# A minibinder against a SpoIIAA-like protein

The surface we are looking at belongs to a SpoIIAA-like protein from Hymenobacter. It is a largely hydrophobic strand, with helices and loops on either side, and a 63-residue minibinder was modelled across it.

Here is the target: MEVLYDSPPLTVSYDPVQQCLYVEWRGNHTAASARSGGEQVLACLRRQPCHKMLNDNTQVTSEWEQAARWVGGEYYQRLAELQMRYVAWVCPTSWSARRSMEAAMHFVTAPTVLLFDDVASAYTWLVRQ

And here is the starting binder: KRTPAELRRLRAAALRHYRRAADANRANGRRGRLFQVRSTVDGVSGLFEYDSRTDSLTLLDND

Predicted complex (target, then binder):
Amino acid sequence: MEVLYDSPPLTVSYDPVQQCLYVEWRGNHTAASARSGGEQVLACLRRQPCHKMLNDNTQVTSEWEQAARWVGGEYYQRLAELQMRYVAWVCPTSWSARRSMEAAMHFVTAPTVLLFDDVASAYTWLVRQ
Amino acid sequence: KRTPAELRRLRAAALRHYRRAADANRANGRRGRLFQVRSTVDGVSGLFEYDSRTDSLTLLDND
């Protein structure tokens, strides 16, 4: 596992064996922090192209529904333009943060995205794609 | 304005993704849960919710 970006709210790592990005979001996020973090993930994907991403929101603690259109629309679309094909999106335990993810799903047109309740299951599914 | 043929392909892909996700859950000792799946085929997309109790998909983003 190679760390590409590391900060208190966001870590991006790359698994060279399975050729997937691991993106861990943590804590409270706003529309601004979601955009800032998303730009970092896009930069990492440019440096390390791959087709599979595990988007880990298990440690996200706040609502971010005001960013849902940007996350589900522009951000995921830009990932797909960089040849991302599969995203395993792991839900937080918080119902309010999960609501934000469900809102974002309505805006997604690409790539294929599937919601999971835990990282292990998301990883197992992702590596088989 | 998705066609019936496009919707059939999206539904088939969504079912395949969910069944593989259910297999992954079982491999890790997890119970199946309702999942949302954004299925994308040939530039066409559909958002589905799967109910494992009825083995059914509901399209959430109707035309």

All the structures and outcomes I describe were computed by a prediction model, not measured, and real binding may differ. Every mutation was in the binder, and each design was built on the best design so far and compared with it. Any residue numbered above 63 is the target's.

## The loop and strands

We begin with R33→N, for which predicted binding suffered. In the starting binder, this loop arginine lay against the target's D117 and formed a salt bridge with it, although it also came near the like-charged R98. Asparagine is shorter and neutral, so the lost attraction may have outweighed any relief from repulsion. The variant could not be placed reliably on the target, and the starting design stayed.

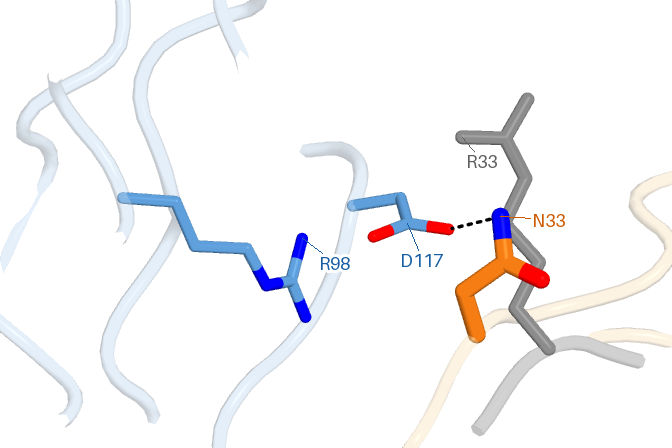
Here is R33→N beside target R98 and D117, with the old side chain gray, the new one orange and the target's residues blue. Only one of the repeated predictions is pictured each time, with dashes for its possible hydrogen bonds; a bond that most other predictions lack is treated as absent in the text.

It seemed from the prediction that R33→N/S45→K was very unfavorable to binding. S45, on the binder's second strand, had rested against the target's T109. The pair fared worse than R33→N alone, which suggests that a long, charged lysine carried its own cost, but there was no trustworthy pose to show how.

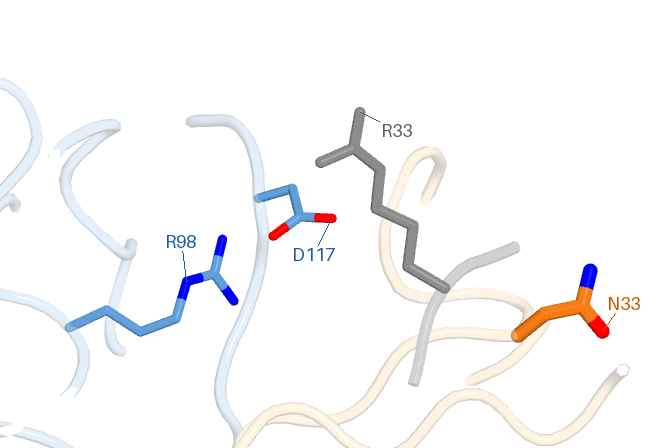
R33→N appears with target R98 and D117, the variant laid onto the earlier design's pose.

Predicted affinity for the Q36→H variant went down sharply. Q36, on the binder's first strand, had touched the target's E102 and L115 and paired its backbone with that of L115. Histidine's ring, close to the backbone, may have fitted less well than flexible glutamine, though its position was too uncertain to tell.

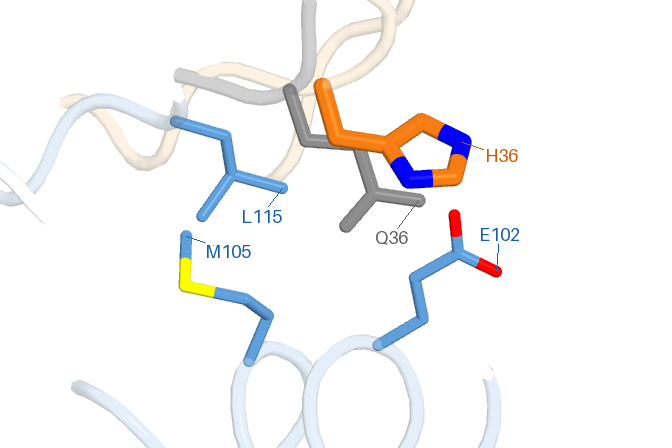
Q36→H is shown among target E102, M105 and L115.

## The binder's helix

With A24→M, modelled binding suffered badly. The small alanine had nestled against T124 and W125 on a target helix. I would infer that the two helices came too close to leave room for methionine, although the model settled on no clear arrangement.

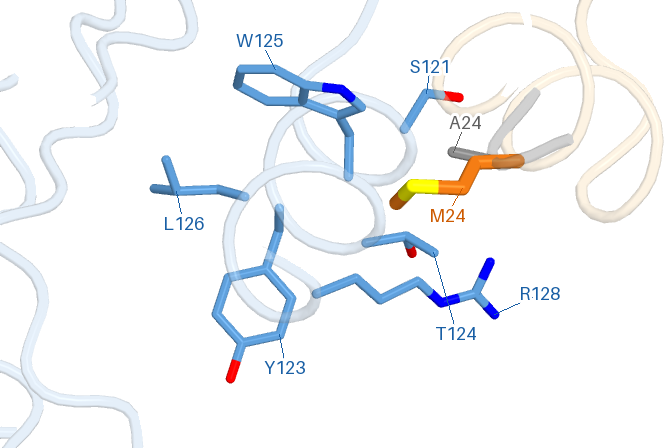
A24→M, laid onto the earlier design's pose, is shown with target S121, T124, W125 and R128.

R20→Q, placed in the starting design, appeared favorable to predicted binding. The arginine had only grazed the target's W125 and Q129, whereas glutamine made a hydrogen bond to Q129. Nearby, the binder's H17 gained contact with W125. A neutral amide can both donate and accept hydrogen bonds, which plausibly suited a glutamine partner. This became the best design so far, and Q20 was carried forward.

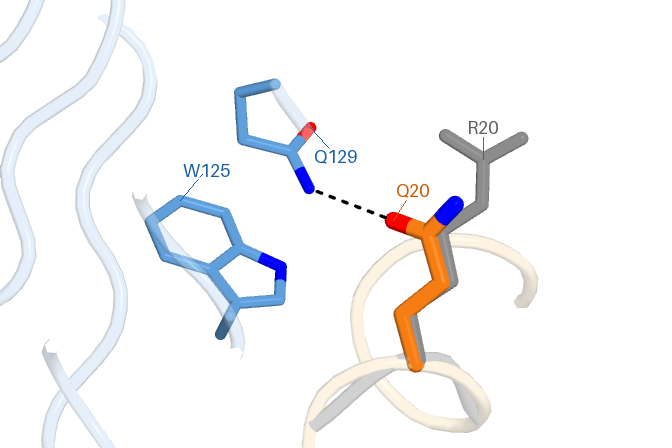
R20→Q is shown beside target W125 and Q129.

Predicted affinity for the Q20→K variant fell steeply. Lysine gave up the hydrogen bond and merely brushed the target's W125, R128 and Q129. Elsewhere, the binder's R33 lost its salt bridge to D117, while its F35 came against that aspartate. Both positively charged residues had now done worse here than glutamine, perhaps because neither engaged Q129 well, and Q20 stayed.

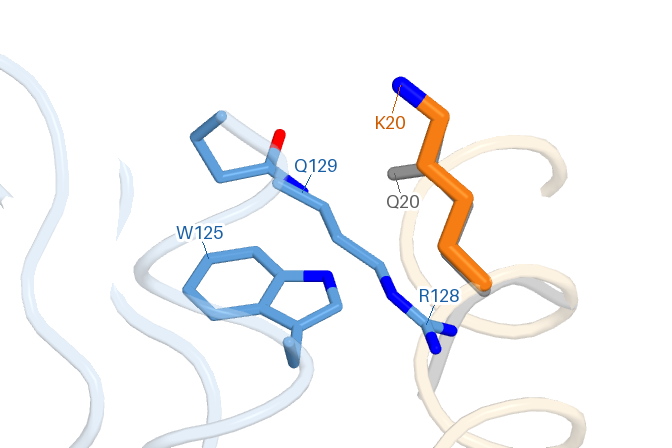
Q20→K is shown with target W125, R128 and Q129.

As for H17→V, computed binding suffered greatly. Histidine had reached the target's Y86, T112, L114 and W125, and the smaller valine kept only L114 and W125. The binder's T40 also exchanged its hydrogen bonds to P111 and T112 for one to the backbone of T109. The ring's reach across this patch probably mattered more than added hydrophobicity.

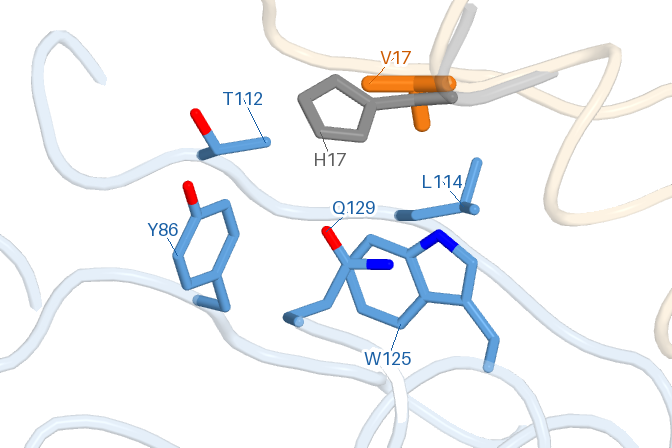
H17→V is shown among target Y86, T112, L114, W125 and Q129.

## The paired strands and the neighboring helix

R38→Q seemed, in the model, strongly unfavorable to binding. From the binder's first strand, arginine had hydrogen-bonded to the target's backbone at M105 and V108. Glutamine kept the V108 bond and the backbone pairing with V113, but lost M105 and leaned on T109 in place of V113. The binder's R33 salt bridge went too, and T40 again switched its bonding to T109. Arginine's length and multiple donors likely suited this place, where a target helix runs into a loop.

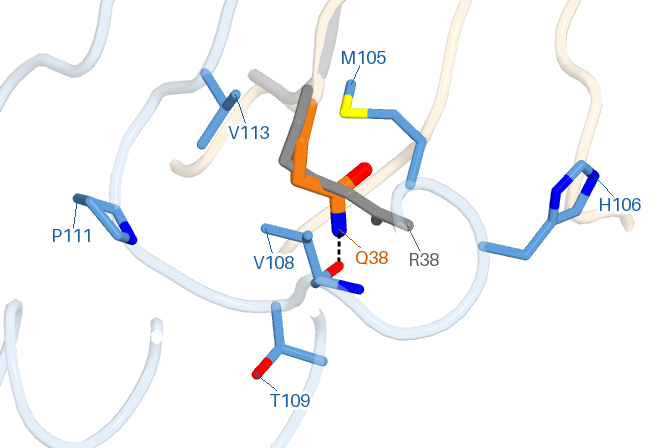
R38→Q is shown with target M105, V108, T109 and V113.

Expected affinity for the V37→F variant dropped a long way. Both side chains lay against the target's L114, so the larger ring gained no new partner. Meanwhile, the binder's H17 lost Y86 and W125, and R33 lost a backbone hydrogen bond to D117. The extra bulk may have disturbed the surrounding fit.

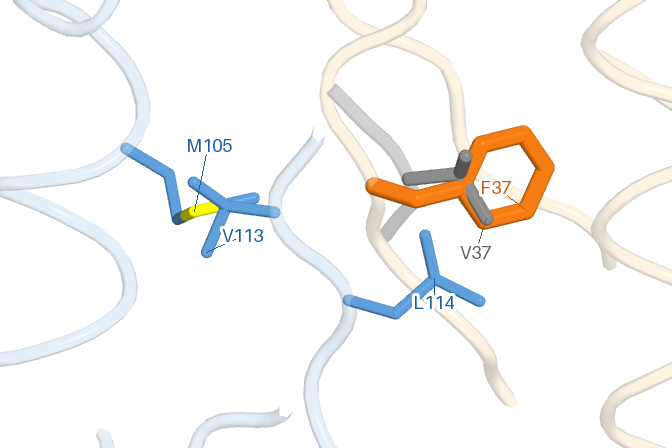
V37→F is shown beside target M105, V113 and L114.

On the matter of N25→E/T40→P, predicted binding suffered heavily. The binder's helix had offered a hydrogen bond from N25 to the target's S121, and its first strand had bonded through T40 to P111 and T112. Glutamate could have brought negative charge near the target's D118, and proline lacks threonine's hydrogen-bond donors. With both changed and no dependable pose, this design alone could not assign the blame.

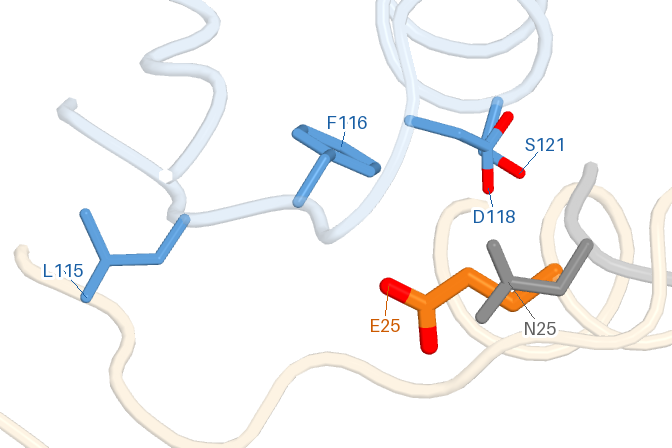
N25→E is shown with target L115, F116, D118 and S121.

It seemed that H17→V/Q20→L was also very unfavorable to modelled binding. Valine at 17 had already been costly alone, and leucine's side chain cannot make the hydrogen bond that Q20 made to the target's Q129. The model found no convincing placement, so we can say only that leucine did not rescue the valine variant. The best design so far still carried just R20→Q.

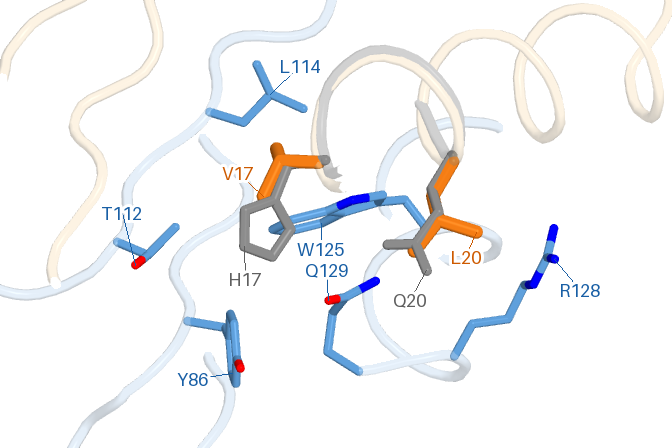
H17→V/Q20→L is shown among target Y86, T112, L114, W125 and Q129.

Predicted affinity for the Q36→W/T40→P variant went up. In the best design so far, Q36 had touched only the target's E102. Tryptophan spread over E102, M105, H106 and L115, with a backbone hydrogen bond to L115. Proline traded threonine's hydrogen bonds for packing against P111 and T112. That broader packing apparently outweighed the loss of the binder's H17 contacts with Y86 and W125 and of its R33 backbone bond to D117. Neither mutation was tested alone, so neither gets sole credit, and both were carried forward.

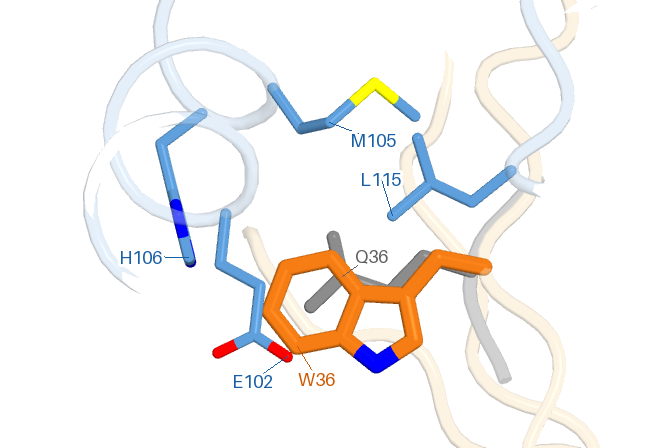
Q36→W is shown against target E102, M105, H106 and L115.

With S39→V, computed binding improved greatly. Serine had made no consistent contact with the target, and valine only skimmed T112, while the binder's R38 gained packing against V113. Those contacts hardly explain so large an effect. Valine favors strand conformations and may have steadied this stretch of the binder. It joined the best design so far.

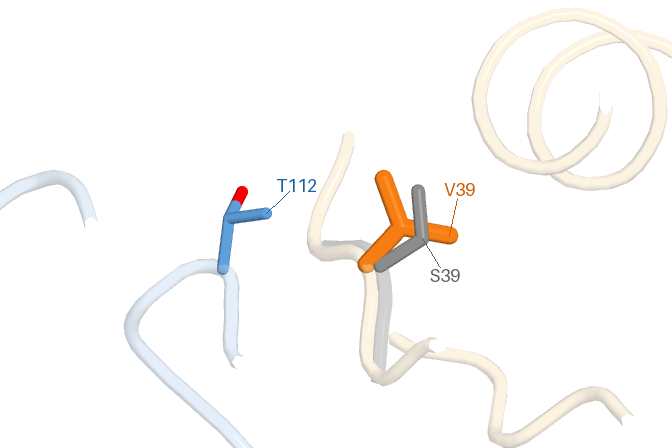
S39→V is shown beside target T112.

## The helix end and the first strand

N28→L/W36→Q appeared highly unfavorable to predicted binding. N28, at the end of the binder's helix, had touched the target's A120 and hydrogen-bonded to T124, whereas leucine simply rested on T124. Glutamine at 36 kept L115 but gave up E102, M105 and H106. The binder's A24, R30 and R38 also lost packing, although H17 regained W125 and R33 its salt bridge. Either mutation, or both, could have caused the decline.

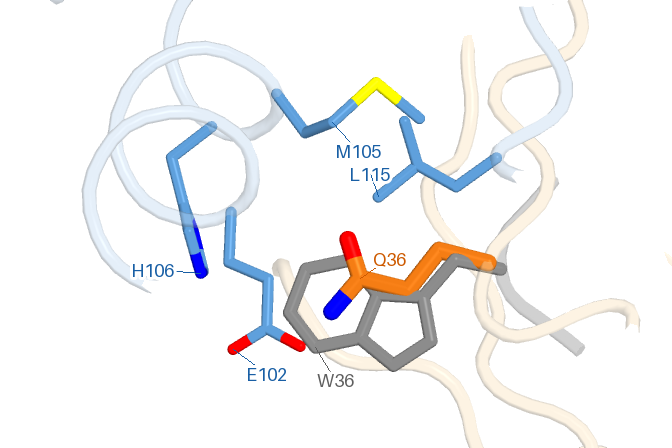
W36→Q is shown with target E102, M105, H106 and L115.

Modelled affinity for the R38→L/V39→K variant plunged. Leucine's side chain cannot donate arginine's hydrogen bonds to the target's M105 and V108, and lysine favors strands less than valine does. Both are plausible costs, but the complex was too uncertain to reveal new contacts, and the pair was not kept.

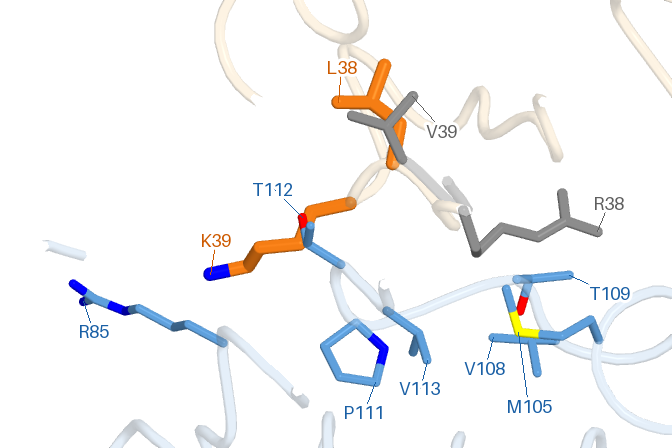
R38→L/V39→K, laid onto the earlier design's pose, is shown with target M105, V108, T112 and V113.

On the matter of N28→R, expected binding suffered severely. Arginine scarcely reached the target's T124, losing both the hydrogen bond there and the contact with A120. The binder's A24 and R38 lost packing and S45 lost a hydrogen bond to T109, while the H17 contact with W125 and the R33 salt bridge returned. A short polar side chain seems to have fitted this spot better, and N28 stayed.

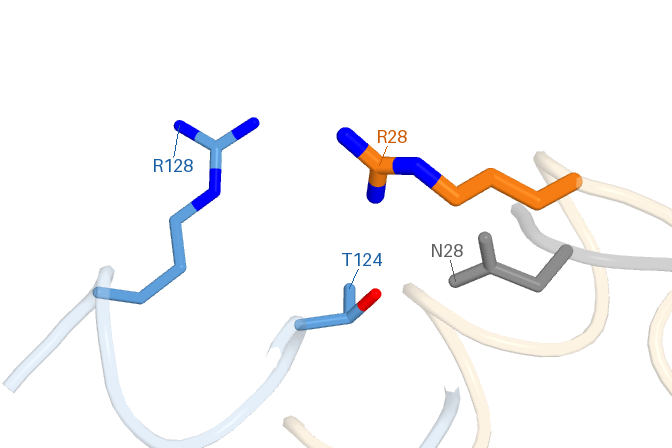
N28→R is shown with target T124 and R128, the old binder laid onto the new pose.

## The whole interface

The best design overall carried R20→Q/Q36→W/S39→V/T40→P. It was predicted to bind far better than the start, and its interface was modelled with confidence.

Here is its sequence: KRTPAELRRLRAAALRHYRQAADANRANGRRGRLFWVRVPVDGVSGLFEYDSRTDSLTLLDND

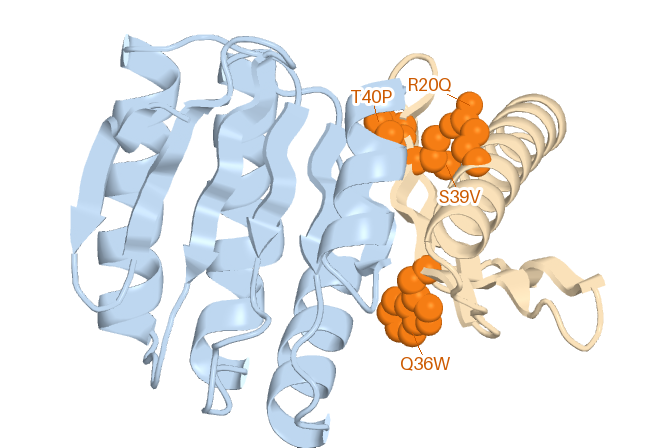
The whole final complex has the target in pale blue, the binder in pale orange and the side chains that differ from the start as orange spheres.

So what does this target want? The predictions favored a binder strand that paired with the target's backbone at V113 and L115. Along it, they favored a compact valine at 37 against L114, arginine at 38 reaching the backbone of M105 and V108, and a strand-forming valine at 39. A broad tryptophan at 36 and a proline at 40 were favored as a pair.

On the binder's helix, they favored a histidine ring at 17, a small alanine at 24, and neutral amides at 20 and 28 to hydrogen-bond with the target's Q129 and T124. The best design also kept A21 on F116, N25 on S121, R30 on D118, S45 on T109 and L47 on M105 and H106, though none of these binder positions was varied alone.

What the predictions argued against was bulk at 24 or 37, positive charge at 20 or 28, histidine at 36, and shorter side chains at 17 or 38 or, at least in the starting design, at 33.